# An antibody interface on the phytepsin saposin domain

The target is the saposin B-type domain of barley (Hordeum vulgare) phytepsin: VVSQECKTIVSQYGQQILDLLLAETQPKKICSQVGLCTFDGTRGVSAGIRSVVDDEPVKSNGLRADPMCSACEMAVVWMQNQLAQNKTQDLILDYVNQLCNRLPSP

The starting antibody Fv, with heavy (HC) and light (LC) chains each numbered sequentially: VH: EVQLVQSGAEVKKPGESLKISCKGSGYDFTDGFIGWVRQMPGKGLEWMGLIIPLWDYTEYSPSFQGQVTISADKSITTAYLQWSSLKASDTAMYYCARGGLVSGEGGDSWGQGTLVTVSS VL: DIVMTQTPLSSPVTLGQPASISCRSSQSLLNDDGKNYLSWLQQRPGQPPRLLIYEASNRASGVPDRFSGSGAGTDFTLKISRVEAEDVGVYYCMQDVYFTATFGGGTKVEIK

Computed backbone of the complex, before any changes:
């Protein structure tokens, strides 16, 4: 269900996310900074009430109402974990892409 | 050395709650998954579900969805399997197993098992 | 769910002779990453399961070379070239293509 979103994130945003992690951008801010999550600016106006109720993290499946935002947040966590293991950027992108293949497809 | 150490055997009555544990050591607990496997007396292995502790992601086999709760506490590298109301049919051996997220080495380490006996 | 069908149910074997166990899946276990997510497990009497083979054909650490796995897609085989007394137990195939695993029904290997 999230496999396509995962692959899209890695192919289109993967290098940008890695660059932000290497620049020591706070991981929780990366997905809003690349424009895939709206929890800072847009959420503050109309989505603020919605994000308090709807966008809080969920333990099951790990998905939220916006699958691109959820996929981005998962990719950031995976890439950060791989960076902590001193892997090269190409290996990290390959690892996260392989992980996307483990997620179900529509 | 990777080790998964499970909590001890349990004897319970129908309707009681139970939470059994699986403590991992010798590896990065956030790197991989912990799965739970049931083996009823004299029967084969049944996958119940898993947790990926890195982002607190759980997935259940359809047969066990809503029947049990899988959780983890990263600070003590421990996964849990929990029933709110045990049935006699829950009598079985329960194993935890770990594996990698992108590796095909699912089940590369197993706990020693926790025998749960549920009888009136 | 991916159904795993394992044959035979029981394999009595003379010491030193080969054994062969078949596992078939209802869907391909070949992922887009090029790996077949098929493992073989051994469960000796009274013990937890132990990984023997992963990704269809790779031996796990510490597993003797008399164990070999082969196959791809939906059809897989575990072979024991020369069965020893310590090989007695139940053998399971397992798939975890998308994390949620399923097991074959098991094959009991015993010395006759």
């Amino acid at each position: 269900v999230v496999s396509q979103e995962c692959k899209t994130i890695v192919s289109q945003y993967g290098q940008q996310i890695l660059d932000l992690l290497l620049a020591e951008t706070q991981p929780k801010k990366i997905c809003s900074q690349v424009g895939l999550c709206t929890f800072d600016g847009t959420r503050g106006v109309s989505a603020g009430i919605r994000s308090v109720v709807d966008d809080e993290p969920v333990k099951s499946n790990g998905l939220r109402a916006d699958p691109m935002c959820s996929a981005c947040e998962m990719a950031v966590v995976w890439m950060q974990n791989q960076l902590a293991q001193n892997k090269t950027q190409d290996l990290i992108l390959d690892y996260v892409n392989q992980l996307c293949n483990r997620l179900p497809s529509p | 050395e990777v080790q998964l150490v499970q909590s001890g055997a349990e004897v319970k009555k129908p309707g009681e709650s139970l939470k059994i544990s699986c403590k991992g050591s010798g590896y990065d607990f956030t790197d991989g998954f912990i799965g739970w496997v049931r083996q009823m007396p004299g029967k084969g292995l049944e996958w119940m579900g898993l947790i990926i502790p890195l982002w607190d992601y759980t997935e259940y086999s359809p047969s066990f969805q809503g029947q049990v709760t899988i959780s983890a506490d990263k600070s003590i590298t421990t996964a849990y399997l929990q029933w709110s109301s045990l049935k006699a049919s829950d009598t079985a051996m329960y194993y935890c197993a770990r594996g990698g997220l992108v590796s095909g080495e699912g089940g590369d380490s197993w706990g020693q098992g926790t025998l749960v006996t549920v009888s009136s | 769910d991916i159904v795993m069908t394992q044959t035979p149910l029981s394999s009595p074997v003379t010491l030193g002779q080969p054994a062969s166990i078949s596992c078939r899946s209802s869907q391909s276990l070949l992922n887009d990453d090029g790996k077949n997510y098929l493992s073989w497990l051994q469960q000796r009497p009274g013990q937890p399961p132990r990984l023997l083979i992963y990704e269809a054909s790779n031996r796990a650490s510490g597993v003797p070379d008399r164990f070999s796995g082969s196959g791809a897609g939906t059809d897989f085989t575990l072979k024991i070239s020369r069965v020893e007394a310590e090989d007695v137990g139940v053998y399971y195939c397992m798939q975890d293509v998308y994390f949620t695993a399923t097991f074959g029904g098991g094959t009991k290997v015993e010395i006759k």

All structures and binding outcomes here are computational predictions, and none has been measured.

## The light-chain loops

What happens with LC Tyr98Ser, which removes an aromatic ring from CDR-L3? The change is predicted to be neutral, so the starting design remains the incumbent, the best so far. Tyrosine only grazes target Asn101, Arg102 and Leu103, and serine is similarly peripheral beside target Arg102, Leu103 and Pro104. The ring apparently contributes little in this pose.

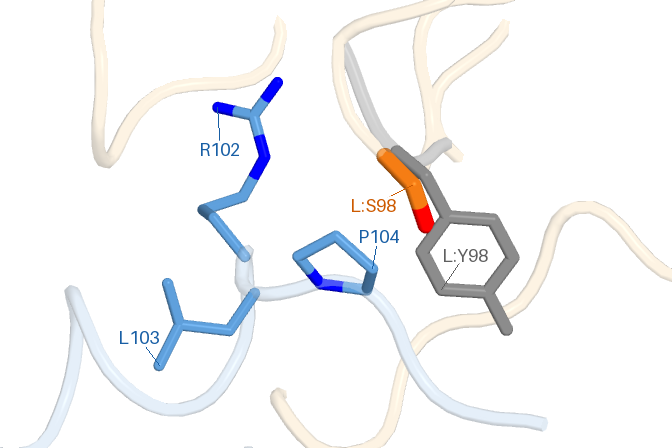
LC Tyr98Ser near target Arg102, Leu103 and Pro104, with the old binder laid onto the new pose (old side chain gray, new orange, target blue). The close-ups each come from a single predicted structure, whose polar contacts are dashed; some don't hold up in repeat predictions, and the text doesn't count them.

Does LC Asp32His, which takes a negative charge out of CDR-L1, make a difference? Computed binding holds steady, and the incumbent stays. Aspartate forms a salt bridge with target Lys7, whereas histidine rests against target Asn101. The bridge may be dispensable, or new packing here and in CDR-H2 may offset its loss.

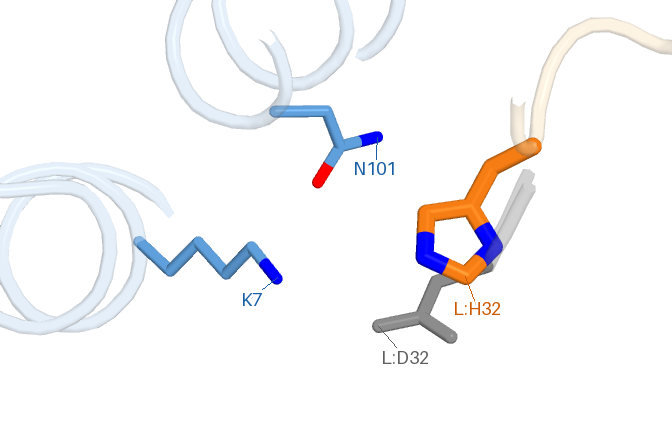
LC Asp32His with target Lys7 and Asn101.

## CDR-H2 and CDR-L3

What about a larger side chain in CDR-H2, HC Thr58His? Computed binding goes up slightly, and this design becomes the incumbent. Neither threonine nor histidine keeps a steady contact with the target, so the contacts do not explain the small gain.

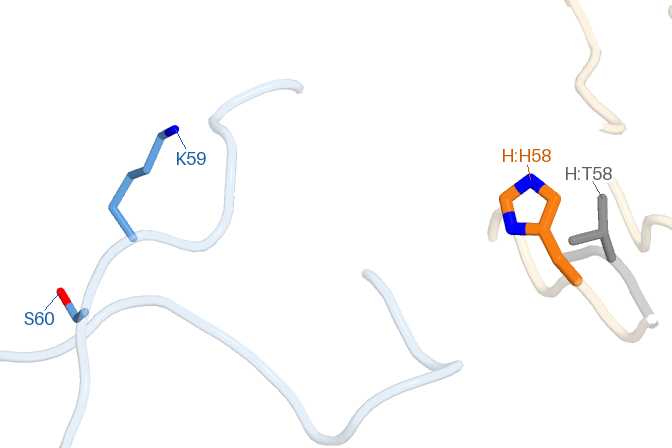
HC Thr58His with target Lys59 and Ser60.

How does CDR-L3 respond to LC Val97Thr? The prediction is neutral, and valine stays. Both residues hydrogen-bond to target Arg102 through their backbone, which is probably why exchanging a side-chain methyl for a hydroxyl matters so little.

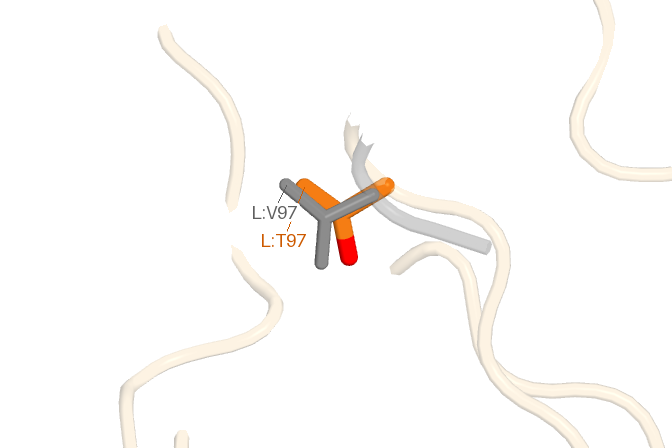
LC Val97Thr, with no target residue near enough to draw.

## The heavy-chain loops and the target helices

What if HC Trp55Ile and HC Ser103Pro arrive together? The pair is predicted to be beneficial, and both are carried forward. In CDR-H2, tryptophan lies against target Ile49, Met74 and Trp78, while isoleucine covers the helical patch of Met74, Val77 and Trp78. In CDR-H3, serine's backbone hydrogen bond to target Arg102 gives way to proline packing against that residue.

The pose shifts, bringing HC Tyr57 onto target Leu103 and HC Glu59 onto target Pro104. A compact hydrophobic residue may suit the helix, and proline may steady its loop, but this trial cannot divide the credit.

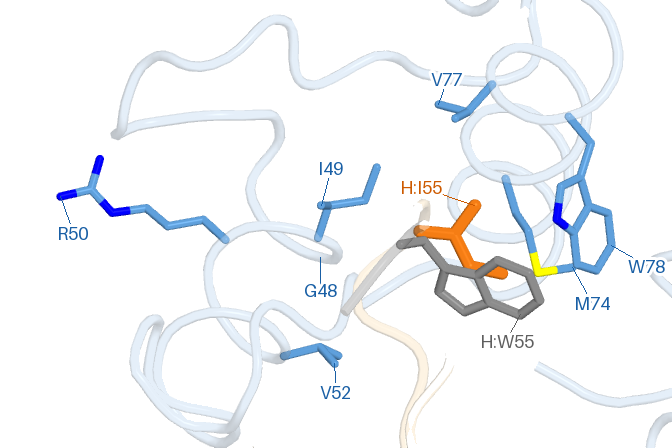
HC Trp55Ile with target residues including Ile49, Met74, Val77 and Trp78.

Would an aromatic ring in CDR-H3, HC Val102Phe, alter the result? Computed binding is about the same, so valine is retained. Phenylalanine keeps valine's packing against target Tyr95 and its backbone hydrogen bond to target Arg102, and also reaches target Gln98. There seems to be room for the ring, but little reward for filling it.

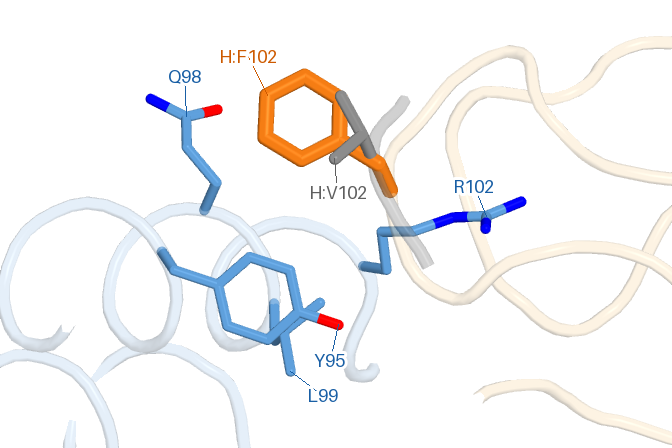
HC Val102Phe with target Tyr95, Gln98, Leu99 and Arg102.

## Around target Arg102

What do you expect from HC Gly99Arg, which adds a long, positive side chain to CDR-H3? Computed binding goes up, and the change joins the incumbent. Glycine has no lasting target contact. Arginine sits near the like charge of target Arg102, and HC Val102 loses its backbone hydrogen bond to that residue. Both would ordinarily count against a design, so the contacts leave this gain unexplained.

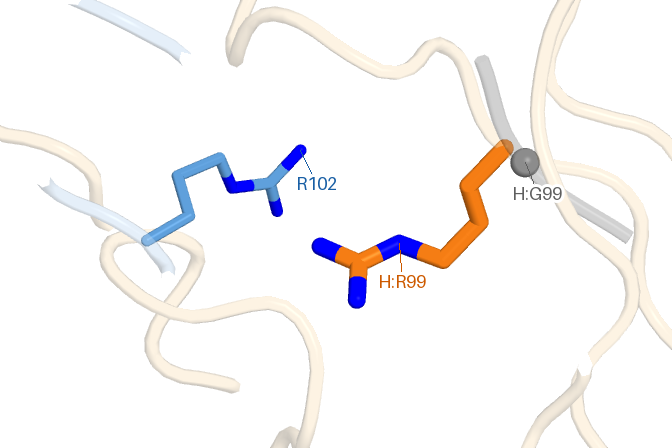
HC Gly99Arg with target Arg102.

How does the pair HC Leu101Met and LC Phe99Arg fare? It is predicted to be strongly deleterious and is dropped. In the incumbent, the leucine lies against target Leu99 and the phenylalanine against target Arg102 and Leu103, and both hydrogen-bond to Arg102 through their backbones. The variant cannot be placed reliably on the target. Putting a charge into this largely nonpolar packing is a plausible cause, although the methionine could also contribute.

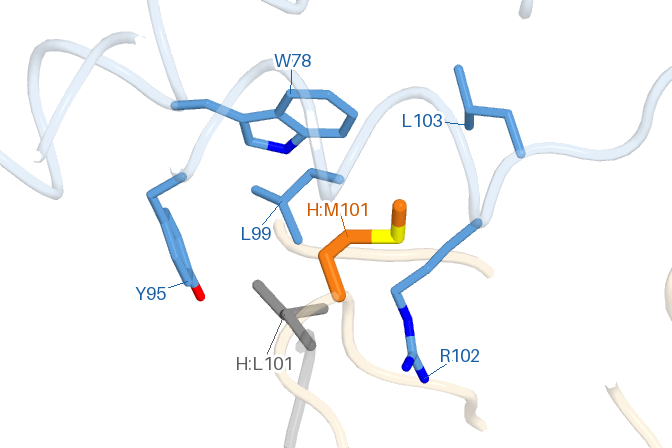
HC Leu101Met with target Trp78, Tyr95, Leu99, Arg102 and Leu103.

And an acid in CDR-H3, HC Pro103Asp? Computed binding goes down sharply, so proline stays. Proline presses against target Arg102, whereas aspartate scarcely reaches it and forms no salt bridge. LC Tyr98 also loses its packing and backbone hydrogen bond with that arginine. Proline's shape or rigidity may be worth more here than an opposite charge that finds no partner.

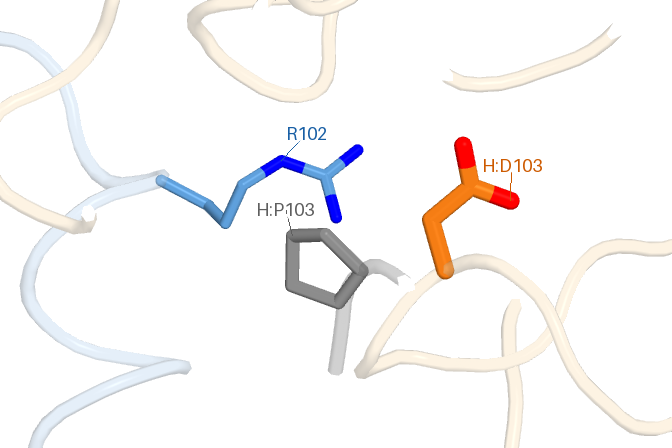
HC Pro103Asp with target Arg102.

## The heavy chain's nonpolar contacts

What follows from combining HC Thr30Gln with HC Tyr57Phe? The pair is predicted to be deleterious, and neither is kept. HC position 30 has no stable target contact with either residue. At HC position 57, tyrosine lies on target Leu103, while phenylalanine meets target Ile49 and Ser51 instead. Packing by HC Glu59 on target Pro104 and by HC Pro103 on target Arg102 also disappears. A looser hold on that stretch may explain the drop, but neither change is tested alone.

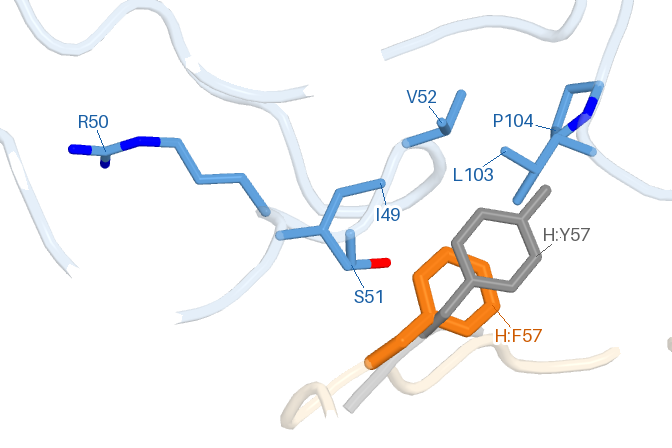
HC Tyr57Phe with target residues including Ile49, Ser51, Leu103 and Pro104.

How does HC Leu101Phe, one hydrophobic residue for a larger one, turn out? Computed binding falls steeply, and leucine remains. The backbone hydrogen bond to target Arg102 survives, but the side chain leaves target Leu99 for Val77 and Trp78. The pose shifts, and HC Ile55 loses those same two partners. The ring seems to fit only by displacing other useful packing.

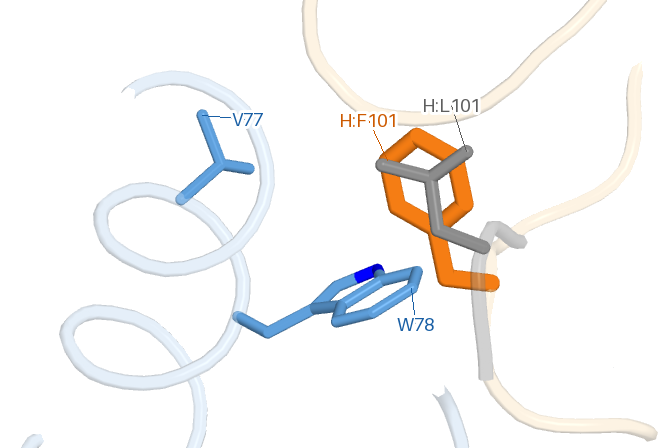
HC Leu101Phe with target Val77 and Trp78, the old binder laid onto the new pose.

Suppose HC Ile55Trp restores the original tryptophan while HC Val102Ala trims CDR-H3: what then? The combination is predicted to be highly deleterious, and the incumbent stands. Isoleucine covers target Met74, Val77 and Trp78, and valine meets target Tyr95, but the variant yields no trustworthy pose for comparison. Tryptophan is accommodated in the starting design, so the trouble may lie with alanine's shorter reach or with tryptophan's altered surroundings.

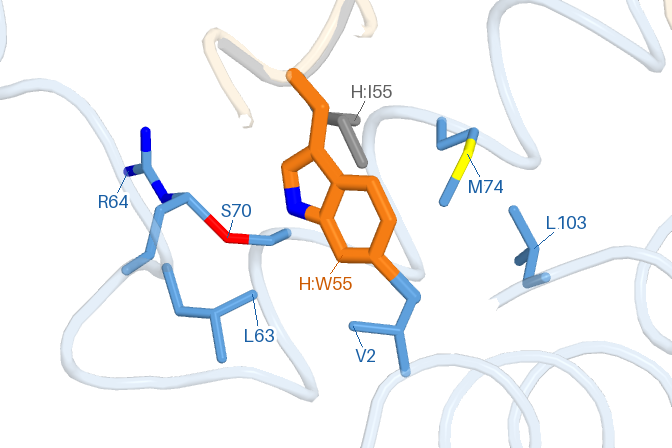
HC Ile55Trp with target residues including Ser70, Met74 and Leu103, the old binder laid onto the new pose.

## CDR-L3 and CDR-H1

Does LC Thr100Leu, a polar-to-hydrophobic change in CDR-L3, matter? It is predicted to be beneficial and gives a new incumbent. Neither residue holds a contact with the target. Elsewhere, however, LC Phe99 gains packing against target Trp78, HC Val102 reaches target Gln98, and HC Glu105 hydrogen-bonds to target Tyr95. The effect is probably indirect, perhaps through how the loops sit together.

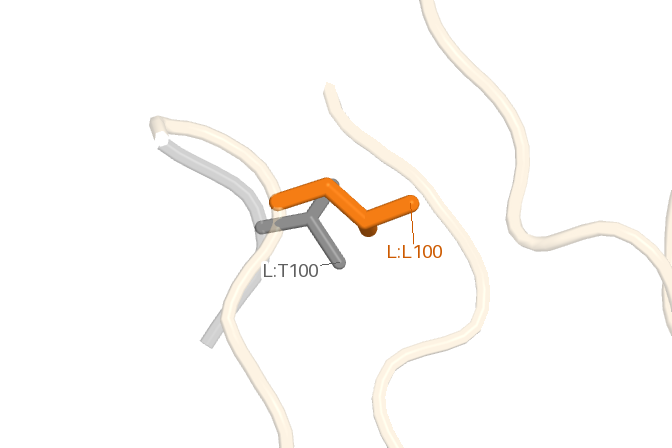
LC Thr100Leu, with no target residue near enough to draw.

What of HC Phe33Asp, which swaps a ring for an acid in CDR-H1? Computed binding hardly moves, and the change is not adopted. Phenylalanine only brushes target Arg102, and aspartate finds no steady partner. As at HC position 103, an acid in the arginine's neighbourhood does not guarantee a salt bridge.

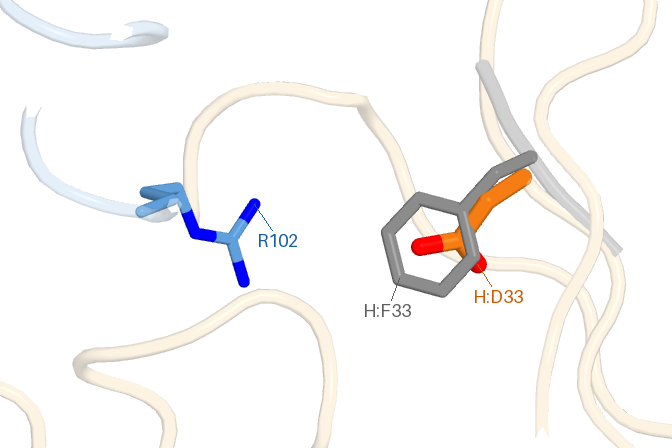
HC Phe33Asp with target Arg102.

Where does LC Phe99Leu, smaller but still hydrophobic, leave the design? Computed binding goes down by a large margin, so phenylalanine stays. Its ring spans target Trp78, Leu99, Arg102 and Leu103. Leucine keeps the backbone-to-backbone hydrogen bond and packing with Arg102 but loses the rest, and the pose shifts. This position appears to need the ring's breadth as well as its nonpolar character.

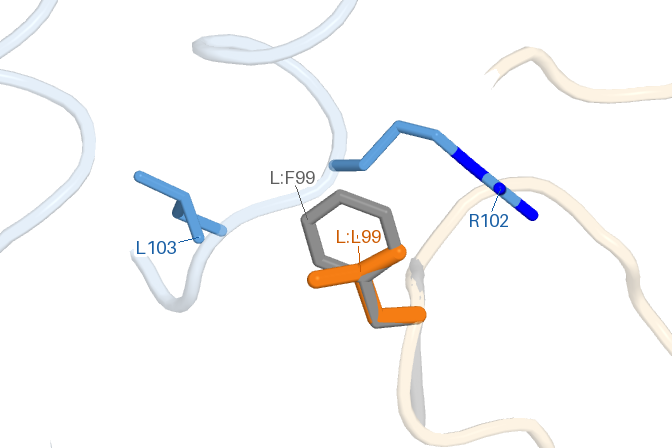
LC Phe99Leu with target Arg102 and Leu103, the old binder laid onto the new pose.

## Along CDR-H2

What does shortening a side chain with HC Leu54Val do? The change is predicted to be neutral, and leucine is kept. Leucine touches target Val77 and Asn81, while valine reaches only Val77. The nonpolar contact may be sufficient, though new backbone hydrogen bonds from HC Ile55 and Asp56 to target Ile49 could be compensating.

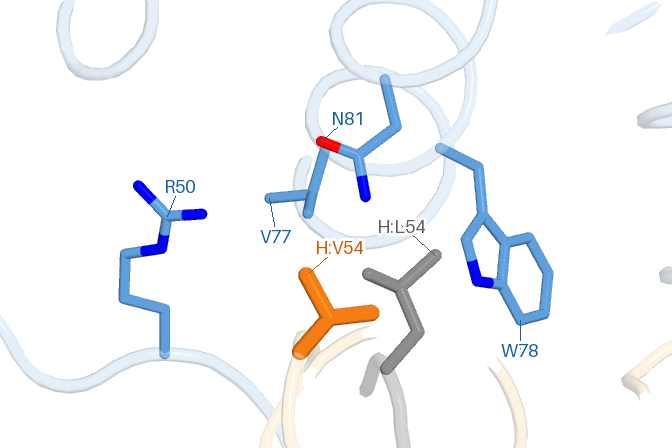
HC Leu54Val with target Arg50, Val77, Trp78 and Asn81.

How about removing a charge with HC Glu59Leu? Computed binding stays level, and the incumbent is unchanged. Both side chains lean on target Pro104. Proline offers no charge to pair with, so glutamate's methylene groups may already do what leucine can.

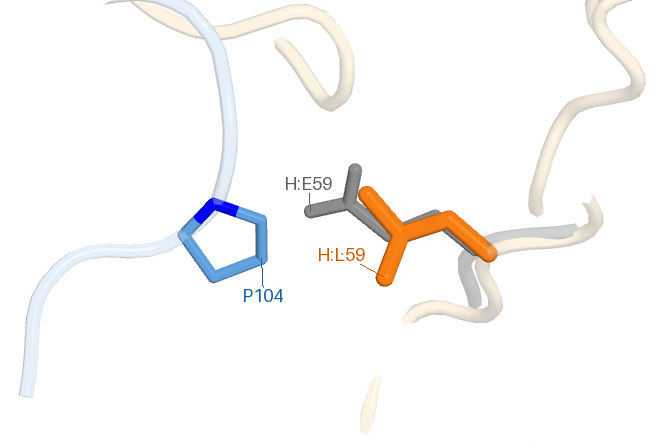
HC Glu59Leu with target Pro104.

What comes of introducing tyrosines with HC Ile55Tyr and LC Phe99Tyr? The pair is predicted to be strongly deleterious and is set aside. HC Tyr55 retains isoleucine's partners, target Met74, Val77 and Trp78, and adds Ile49. LC Tyr99 still engages target Arg102 and Leu103, but trades packing on target Trp78 and Leu99 for a hydrogen bond to the Leu99 backbone.

The backbone hydrogen bonds from LC Asp96 and Val97 to target Arg102 also vanish. A hydroxyl may be unwelcome in this nonpolar patch, although extra bulk at HC position 55 could share the blame.

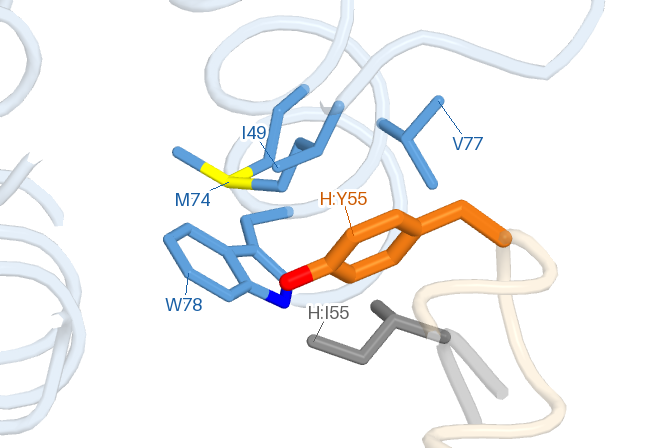
HC Ile55Tyr with target Ile49, Met74, Val77 and Trp78.

## The whole interface

The best design carries HC Trp55Ile, Thr58His, Gly99Arg and Ser103Pro, together with LC Thr100Leu. Its predicted binding is far better than that of the starting design, and its interface is modelled with confidence.

Its sequence is: VH: EVQLVQSGAEVKKPGESLKISCKGSGYDFTDGFIGWVRQMPGKGLEWMGLIIPLIDYHEYSPSFQGQVTISADKSITTAYLQWSSLKASDTAMYYCARRGLVPGEGGDSWGQGTLVTVSS VL: DIVMTQTPLSSPVTLGQPASISCRSSQSLLNDDGKNYLSWLQQRPGQPPRLLIYEASNRASGVPDRFSGSGAGTDFTLKISRVEAEDVGVYYCMQDVYFLATFGGGTKVEIK

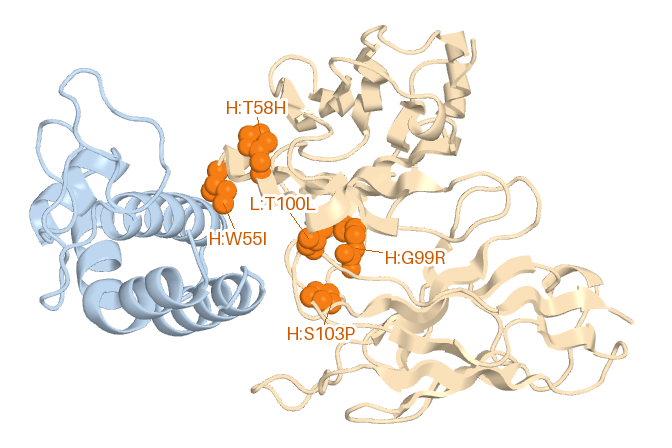
The final complex, with the target pale blue, the binder pale orange and side chains that differ from the start as orange spheres.

So what does this target want? The predictions favor a binder that surrounds target Arg102. LC Asp96 supplies a salt bridge, the backbones of LC residues 96 to 99 and HC Leu101 supply hydrogen bonds, and HC Pro103 packs alongside.

Single changes give the clearest support to phenylalanine at LC 99, spanning target Trp78, Leu99, Arg102 and Leu103; leucine at HC 101, against target Leu99; and proline over aspartate at HC 103. Paired changes suggest, less firmly, a compact hydrophobic residue at HC 55 against the target's Met74 to Trp78 patch, tyrosine at HC 57 on target Leu103, and at least valine's bulk at HC 102 beside target Tyr95. HC Arg99, LC Leu100 and, slightly, HC His58 are also favored, without a direct contact that explains why.

The substitutions tried at HC 33, 54 and 59 and at LC 32, 97 and 98 make little predicted difference. The predictions discourage enlarging HC Leu101 to a ring, giving up phenylalanine at LC 99, and exchanging HC Pro103 for an acid merely because a target arginine is nearby.